Substitutions in a nanobody against Buchnera FabZ

The starting design is a 121-residue nanobody that lays CDR2 along a strand of its target, a FabZ family 3-hydroxyacyl-ACP dehydratase from Buchnera aphidicola, while its framework and CDR3 cover a neighbouring helix. All structures and binding effects here are computed predictions, with no experimental measurement behind them.

Target sequence: MIFFFFGHFPKKYIFPGVLIVESIAQSSGFLLMYSKKNTAFSNKICGLTGIYKTSFINPVYPGDQMIVESYFKKELSGIYVFSGIVMVKKKIVCRSTISLALL

Starting nanobody: DVQLVESGGGLVQPGGSLRLSCAASGFTSSINLMGWFRQAPGKEREFIGSINLRVNMIFYAVSEKGRFTISRDNSKNTLYLQMNSLRPEDTAVYYCAAFALRSGGRAIMYWGQGTLVTVSS

Numbering is sequential along each chain rather than by an antibody scheme. Binder N56, I58 and Y60 form backbone hydrogen bonds with target M66 and V68, as in a β-sheet. Between them, binder M57 and F59 reach across to the helix, where binder N52 hydrogen-bonds to target Q26. Binder F37, F47, S50, M109 and W111 cover the hydrophobic patch of target F30, L31 and Y34. Each mutant is compared with the parent, the best design so far.

Problem. How does S50Y, in CDR2, fare together with A107L in CDR3?

Solution. The mutant scores below the parent. Binder S50 lay against target F30, A107 had no lasting contact, and the mutant cannot be placed reliably. Tyrosine may crowd the helix, but neither substitution is tested alone.

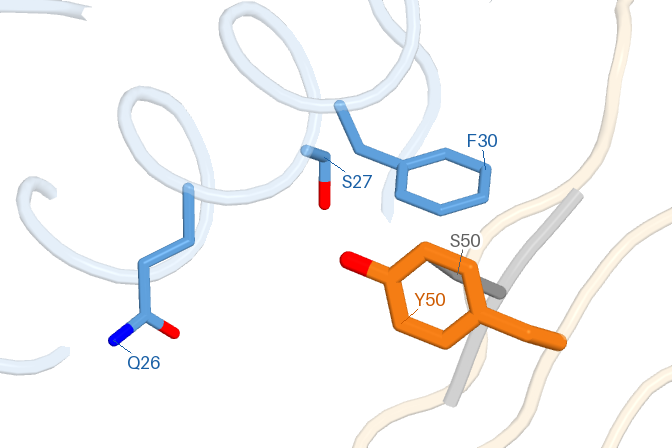
S50Y beside target Q26, S27 and F30, with the old side chain gray, the new one orange and target residues blue. Only one of the repeated predictions is pictured each time, with dashes for its possible hydrogen bonds; only those that persist from model to model count as bonds in the text.

Problem. What does L33S/S50F, spanning CDR1 and CDR2, do?

Solution. Predicted binding is greatly reduced. Binder L33 grazed target Q26 and S27, close to where S50 meets target F30, and the docking is now uncertain. Lost bulk at 33, added bulk at 50 or both could be responsible.

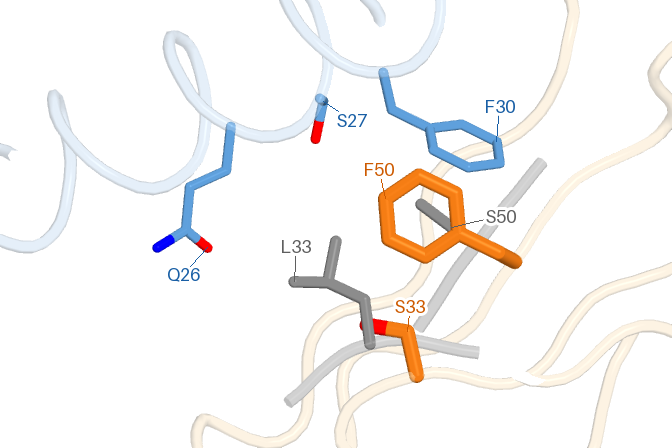
L33S/S50F with target Q26, S27 and F30.

Problem. What about L33A alone?

Solution. It is predicted to be severely damaging. No dependable binding mode emerges, although leucine's contact with the target helix was light. Its bulk may fill space or support neighbouring binder loops in a way a methyl group cannot.

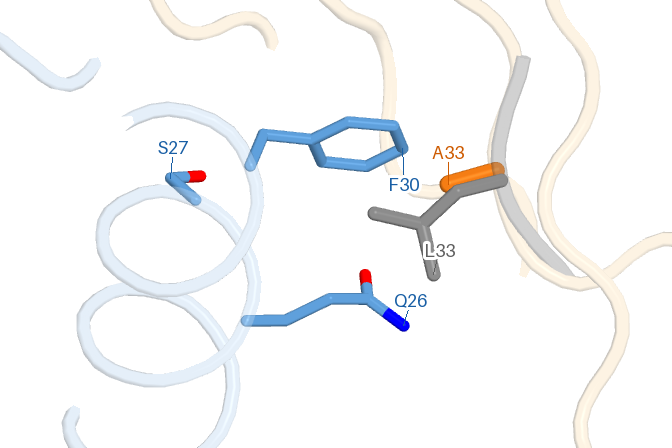
L33A near target Q26, S27 and F30.

Problem. How does V55A, in the CDR2 loop, compare?

Solution. Predicted binding is essentially unchanged, and the parent stays. Valine rested on target F15 and M66, whereas alanine only brushes these and S23. Elsewhere, binder S50 gains a hydrogen bond to target S27 and binder E44 leaves target K37, so gains and losses may cancel.

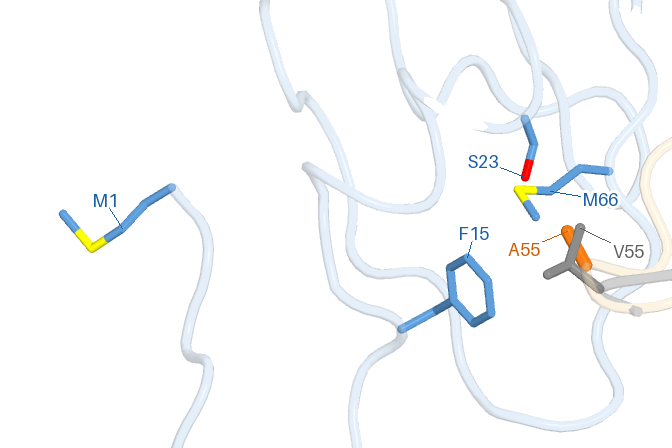
V55A with target F15, S23 and M66.

Problem. What follows from F59W in CDR2?

Solution. The mutant is expected to be a much weaker binder. Phenylalanine fitted against target S27, V68 and S70, between helix and strand, and with tryptophan the complex is poorly defined. The larger ring system probably exceeds the available room.

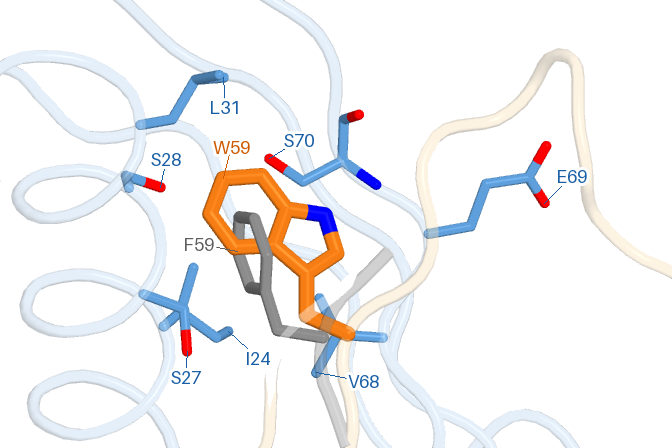
F59W among target S27, L31, V68 and S70.

Problem. Where does L33A/M57P, in CDR1 and CDR2, stand?

Solution. It scores far below the parent. Binder M57 nestled among target I20, S23, M66 and V68, and the mutant finds no reliable placement. Proline could distort the paired strand, but L33A alone already gives a large drop, so proline's share is unknown.

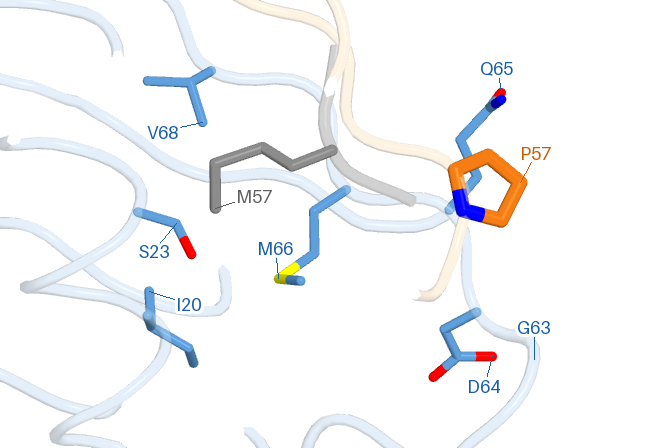
M57P overlaid on the parent's pose, with target I20, S23, M66 and V68.

Problem. What is the effect of N52Y in CDR2?

Solution. Predicted binding is sharply reduced. The small amide hydrogen-bonded to target Q26, and with tyrosine the binding mode is unresolved. Tyrosine can also form hydrogen bonds, but its ring likely carries the hydroxyl too far and crowds the helix.

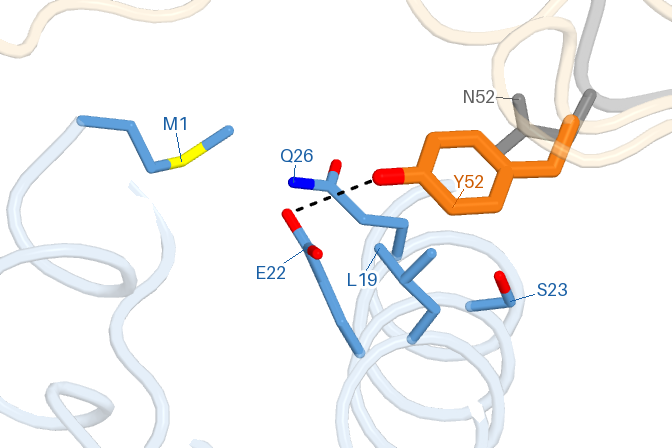
N52Y beside target E22, S23 and Q26.

Problem. How does F59S fare?

Solution. It is predicted to be damaging. The ring that met target S27, V68 and S70 is gone, and the nanobody's position becomes uncertain. Serine is probably too short to bridge helix and strand.

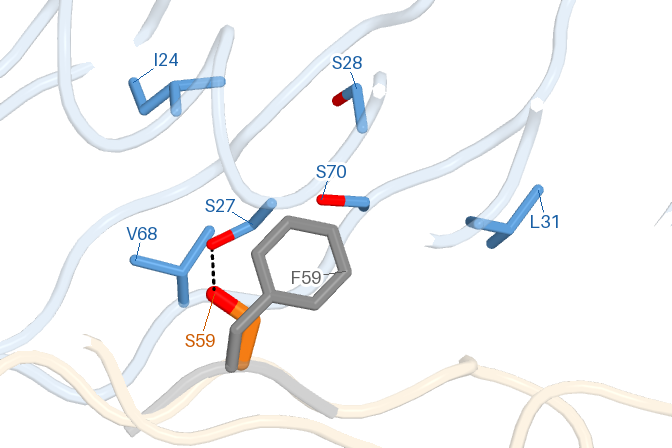
F59S with target S27, L31, V68 and S70.

Problem. What happens with V55T?

Solution. The mutant scores far below the parent and has no well-defined docking. Threonine keeps valine's shape but would bring a hydroxyl toward the nonpolar target F15 and M66. Burying that group without a partner may cost more than simply trimming the side chain to alanine.

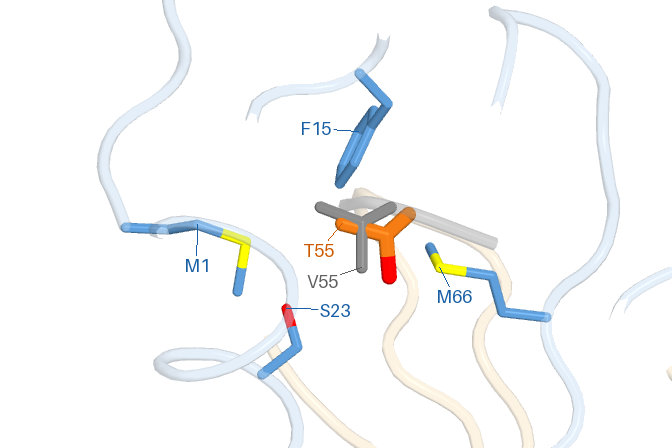
V55T overlaid on the parent's pose, with target F15, S23 and M66.

Problem. What does I58W, in the CDR2 strand, do?

Solution. A much weaker binder is expected. Isoleucine lay over target Q65 and I67 while its backbone paired with target M66 and V68. The mutant cannot be positioned with confidence, perhaps because the bulky indole keeps the strands from lining up.

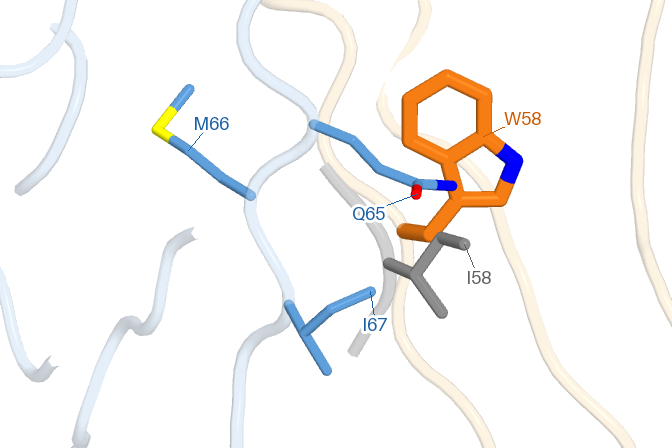
I58W alongside target Q65, M66 and I67.

Problem. How does F59Q compare with the parent?

Solution. It is predicted to be tolerated, scoring about level, and is not kept. Glutamine contacts target L31 and V68, giving up S27 and S70, as the nanobody shifts. Binder L33 reaches target F30, the binder R45 backbone hydrogen-bonds to target Y34, and binder M57 trades target I20 for V86. Binder Y60 loses its backbone bond to target V68. A long, flexible side chain apparently allows an alternative fit.

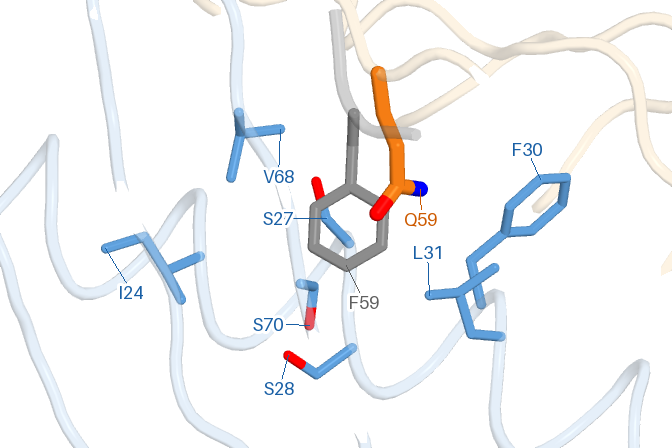
F59Q among target S27, L31, V68 and S70.

Problem. What comes of L33H in CDR1?

Solution. Predicted binding is about unchanged, so the parent remains. Where leucine only skimmed the helix, histidine hydrogen-bonds to target Q26 and leans on F30. Binder A61 also meets target L31, but binder N52 loses its own bond to Q26. Histidine seems to supply the bulk that alanine lacks, while merely exchanging one polar contact for another.

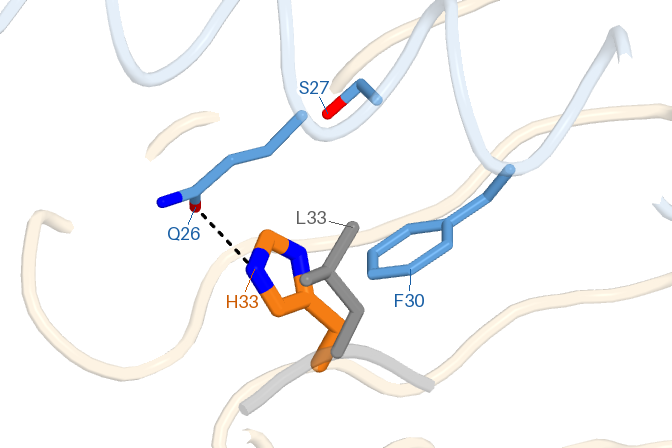
L33H with target Q26, S27 and F30.

Problem. What does A107S, in CDR3, do?

Solution. It scores above the parent and is carried forward. Neither alanine nor serine holds a steady contact with the target, and binder E44 just moves from target K37 to K36. The contacts do not explain the gain.

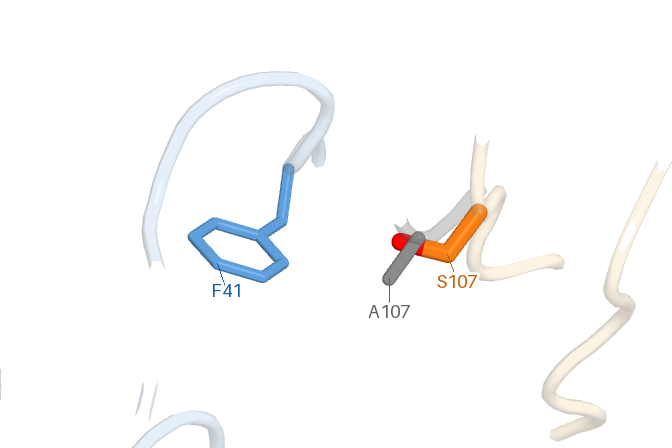
A107S with target F41.

Problem. On this new parent, how does G35H at the end of CDR1 fare?

Solution. It is predicted to be highly damaging. Glycine made no persistent target contact, yet histidine leaves the docking unsettled. The absence of a side chain here may leave room for target F30 or for the binder's own residues.

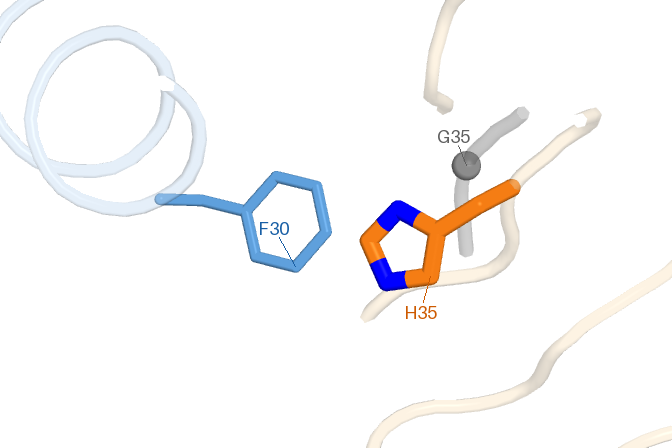
G35H near target F30.

Problem. What about G35N/I58L, in CDR1 and CDR2?

Solution. Predicted binding is much reduced, and no clear binding mode remains. Asparagine adds bulk where glycine had none, while leucine alters the branching over target Q65 and I67 and favours a strand less than isoleucine does. Their effects cannot be separated.

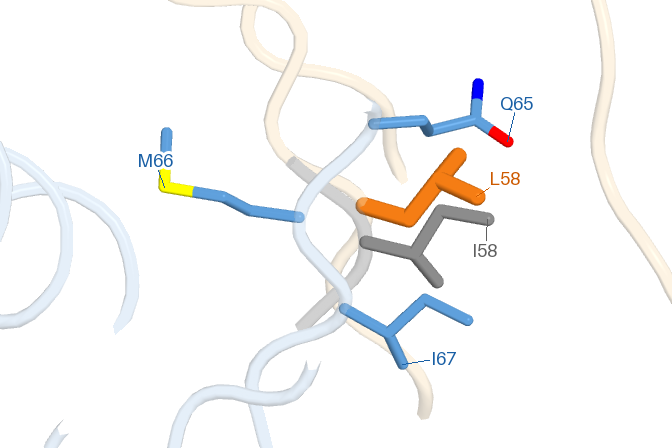
I58L alongside target Q65, M66 and I67.

Problem. Where does F59A stand?

Solution. The mutant is expected to be a weaker binder. In this parent, binder F59 touches target S27, S28, V68 and S70, whereas alanine retains only V68. As with serine, the side chain appears too short to reach the helix.

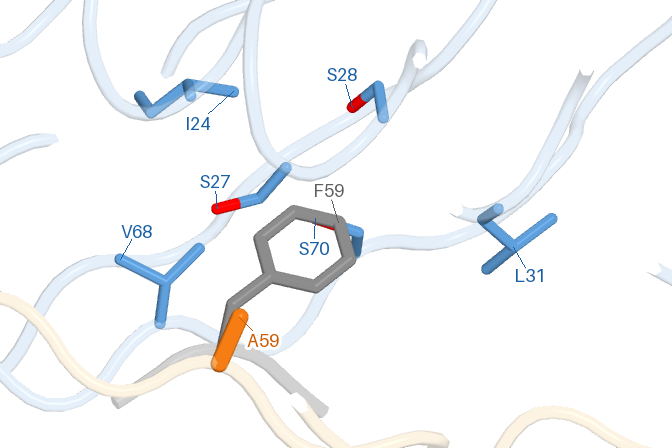
F59A among target S27, S28, V68 and S70.

Problem. What is the effect of I108E in CDR3?

Solution. It is predicted to be advantageous and joins A107S in the parent. Neither side chain engages the target steadily, so contacts offer no explanation. Glutamate might suit a solvent-facing loop position better than isoleucine, but that is conjecture.

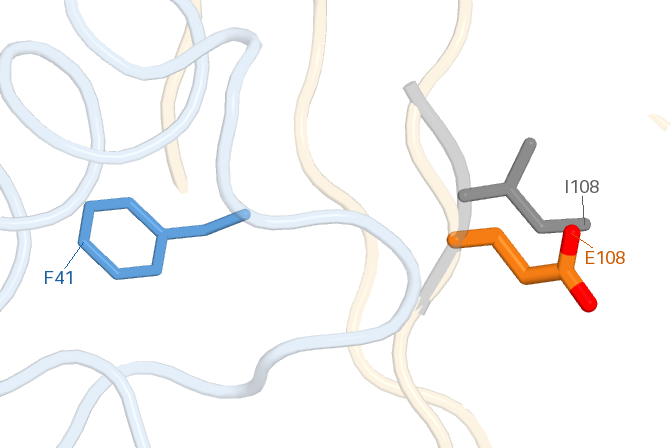
I108E with target F41.

Problem. How does V55I compare?

Solution. It scores below the parent. Isoleucine keeps contact with target F15 but not M66. Binder N56 loses its hydrogen bond to the target D64 backbone and binder M57 leaves target I24, though the binder F47 backbone gains a bond to target S35. The extra carbon may nudge CDR2 out of place.

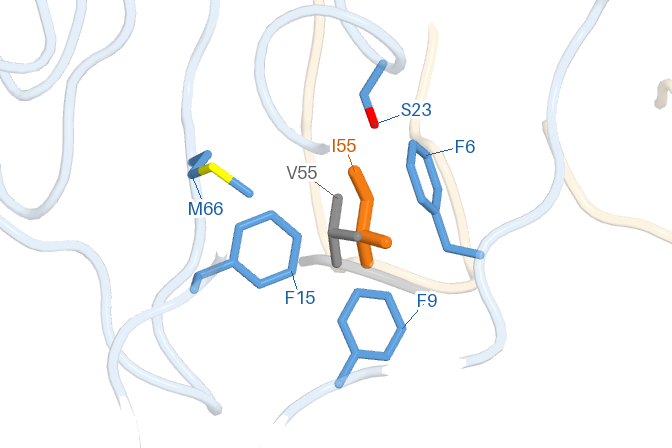
V55I with target F6, F9, F15 and M66.

Problem. What follows from F99E/M109Y, both in CDR3?

Solution. Predicted binding is improved, and both substitutions are kept. Binder F99 rested on target F30, which glutamate only grazes. Tyrosine preserves methionine's contacts with target F30 and Y34 and adds M33. Binder A97 now meets target F30, and the binder F47 backbone bonds to target S35. A broad ring plausibly suits this hydrophobic patch, but neither substitution can be credited alone.

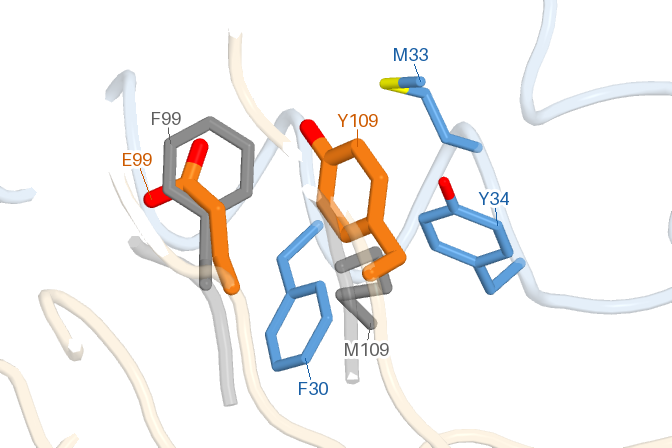
F99E/M109Y beside target F30, M33 and Y34.

The best design overall is F99E/A107S/I108E/M109Y. It scores far above the starting design, and its interface is predicted with confidence.

Final nanobody: DVQLVESGGGLVQPGGSLRLSCAASGFTSSINLMGWFRQAPGKEREFIGSINLRVNMIFYAVSEKGRFTISRDNSKNTLYLQMNSLRPEDTAVYYCAAEALRSGGRSEYYWGQGTLVTVSS

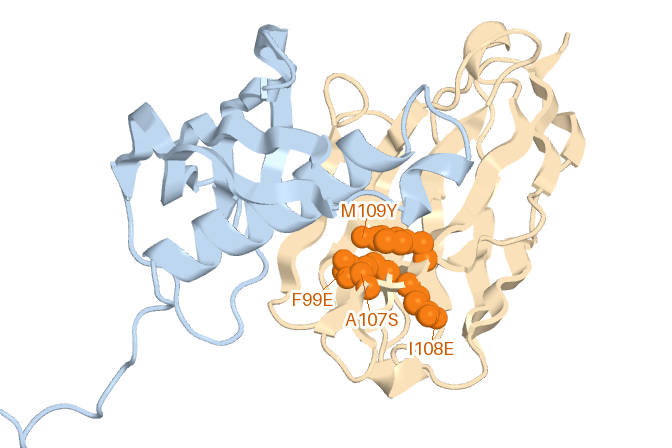
The whole final complex, with the target pale blue, the binder pale orange and the side chains that differ from the start as orange spheres.

The predictions favour a binder that pairs with the target strand and covers the adjacent helix. In the final model, binder N56, I58, Y60 and V62 make backbone bonds along target M66, V68 and S70, while hydrophobic M57 of the binder fills the space between strand and helix. Binder N32, N52 and S50 offer compact polar groups to target Q26 and S27. The aromatic binder residues F37, F47, Y109 and W111 cover target F30, L31, M33 and Y34.

Size appears to matter throughout this core. Binder position 59 favours the reach of phenylalanine or glutamine, 33 the bulk of leucine or histidine, and 55 a small nonpolar valine or alanine. The predictions argue against tryptophan at 58 or 59, tyrosine at 52, histidine at 35, very short side chains at 33 or 59, and threonine or isoleucine at 55. Aromatics at 50 are also suspect, though seen only in combinations. What the predictions favour is leaving CDR2 intact and adjusting CDR3, with polar S107 and E108 outside the steady contacts and Y109, accompanied by E99, against the target helix.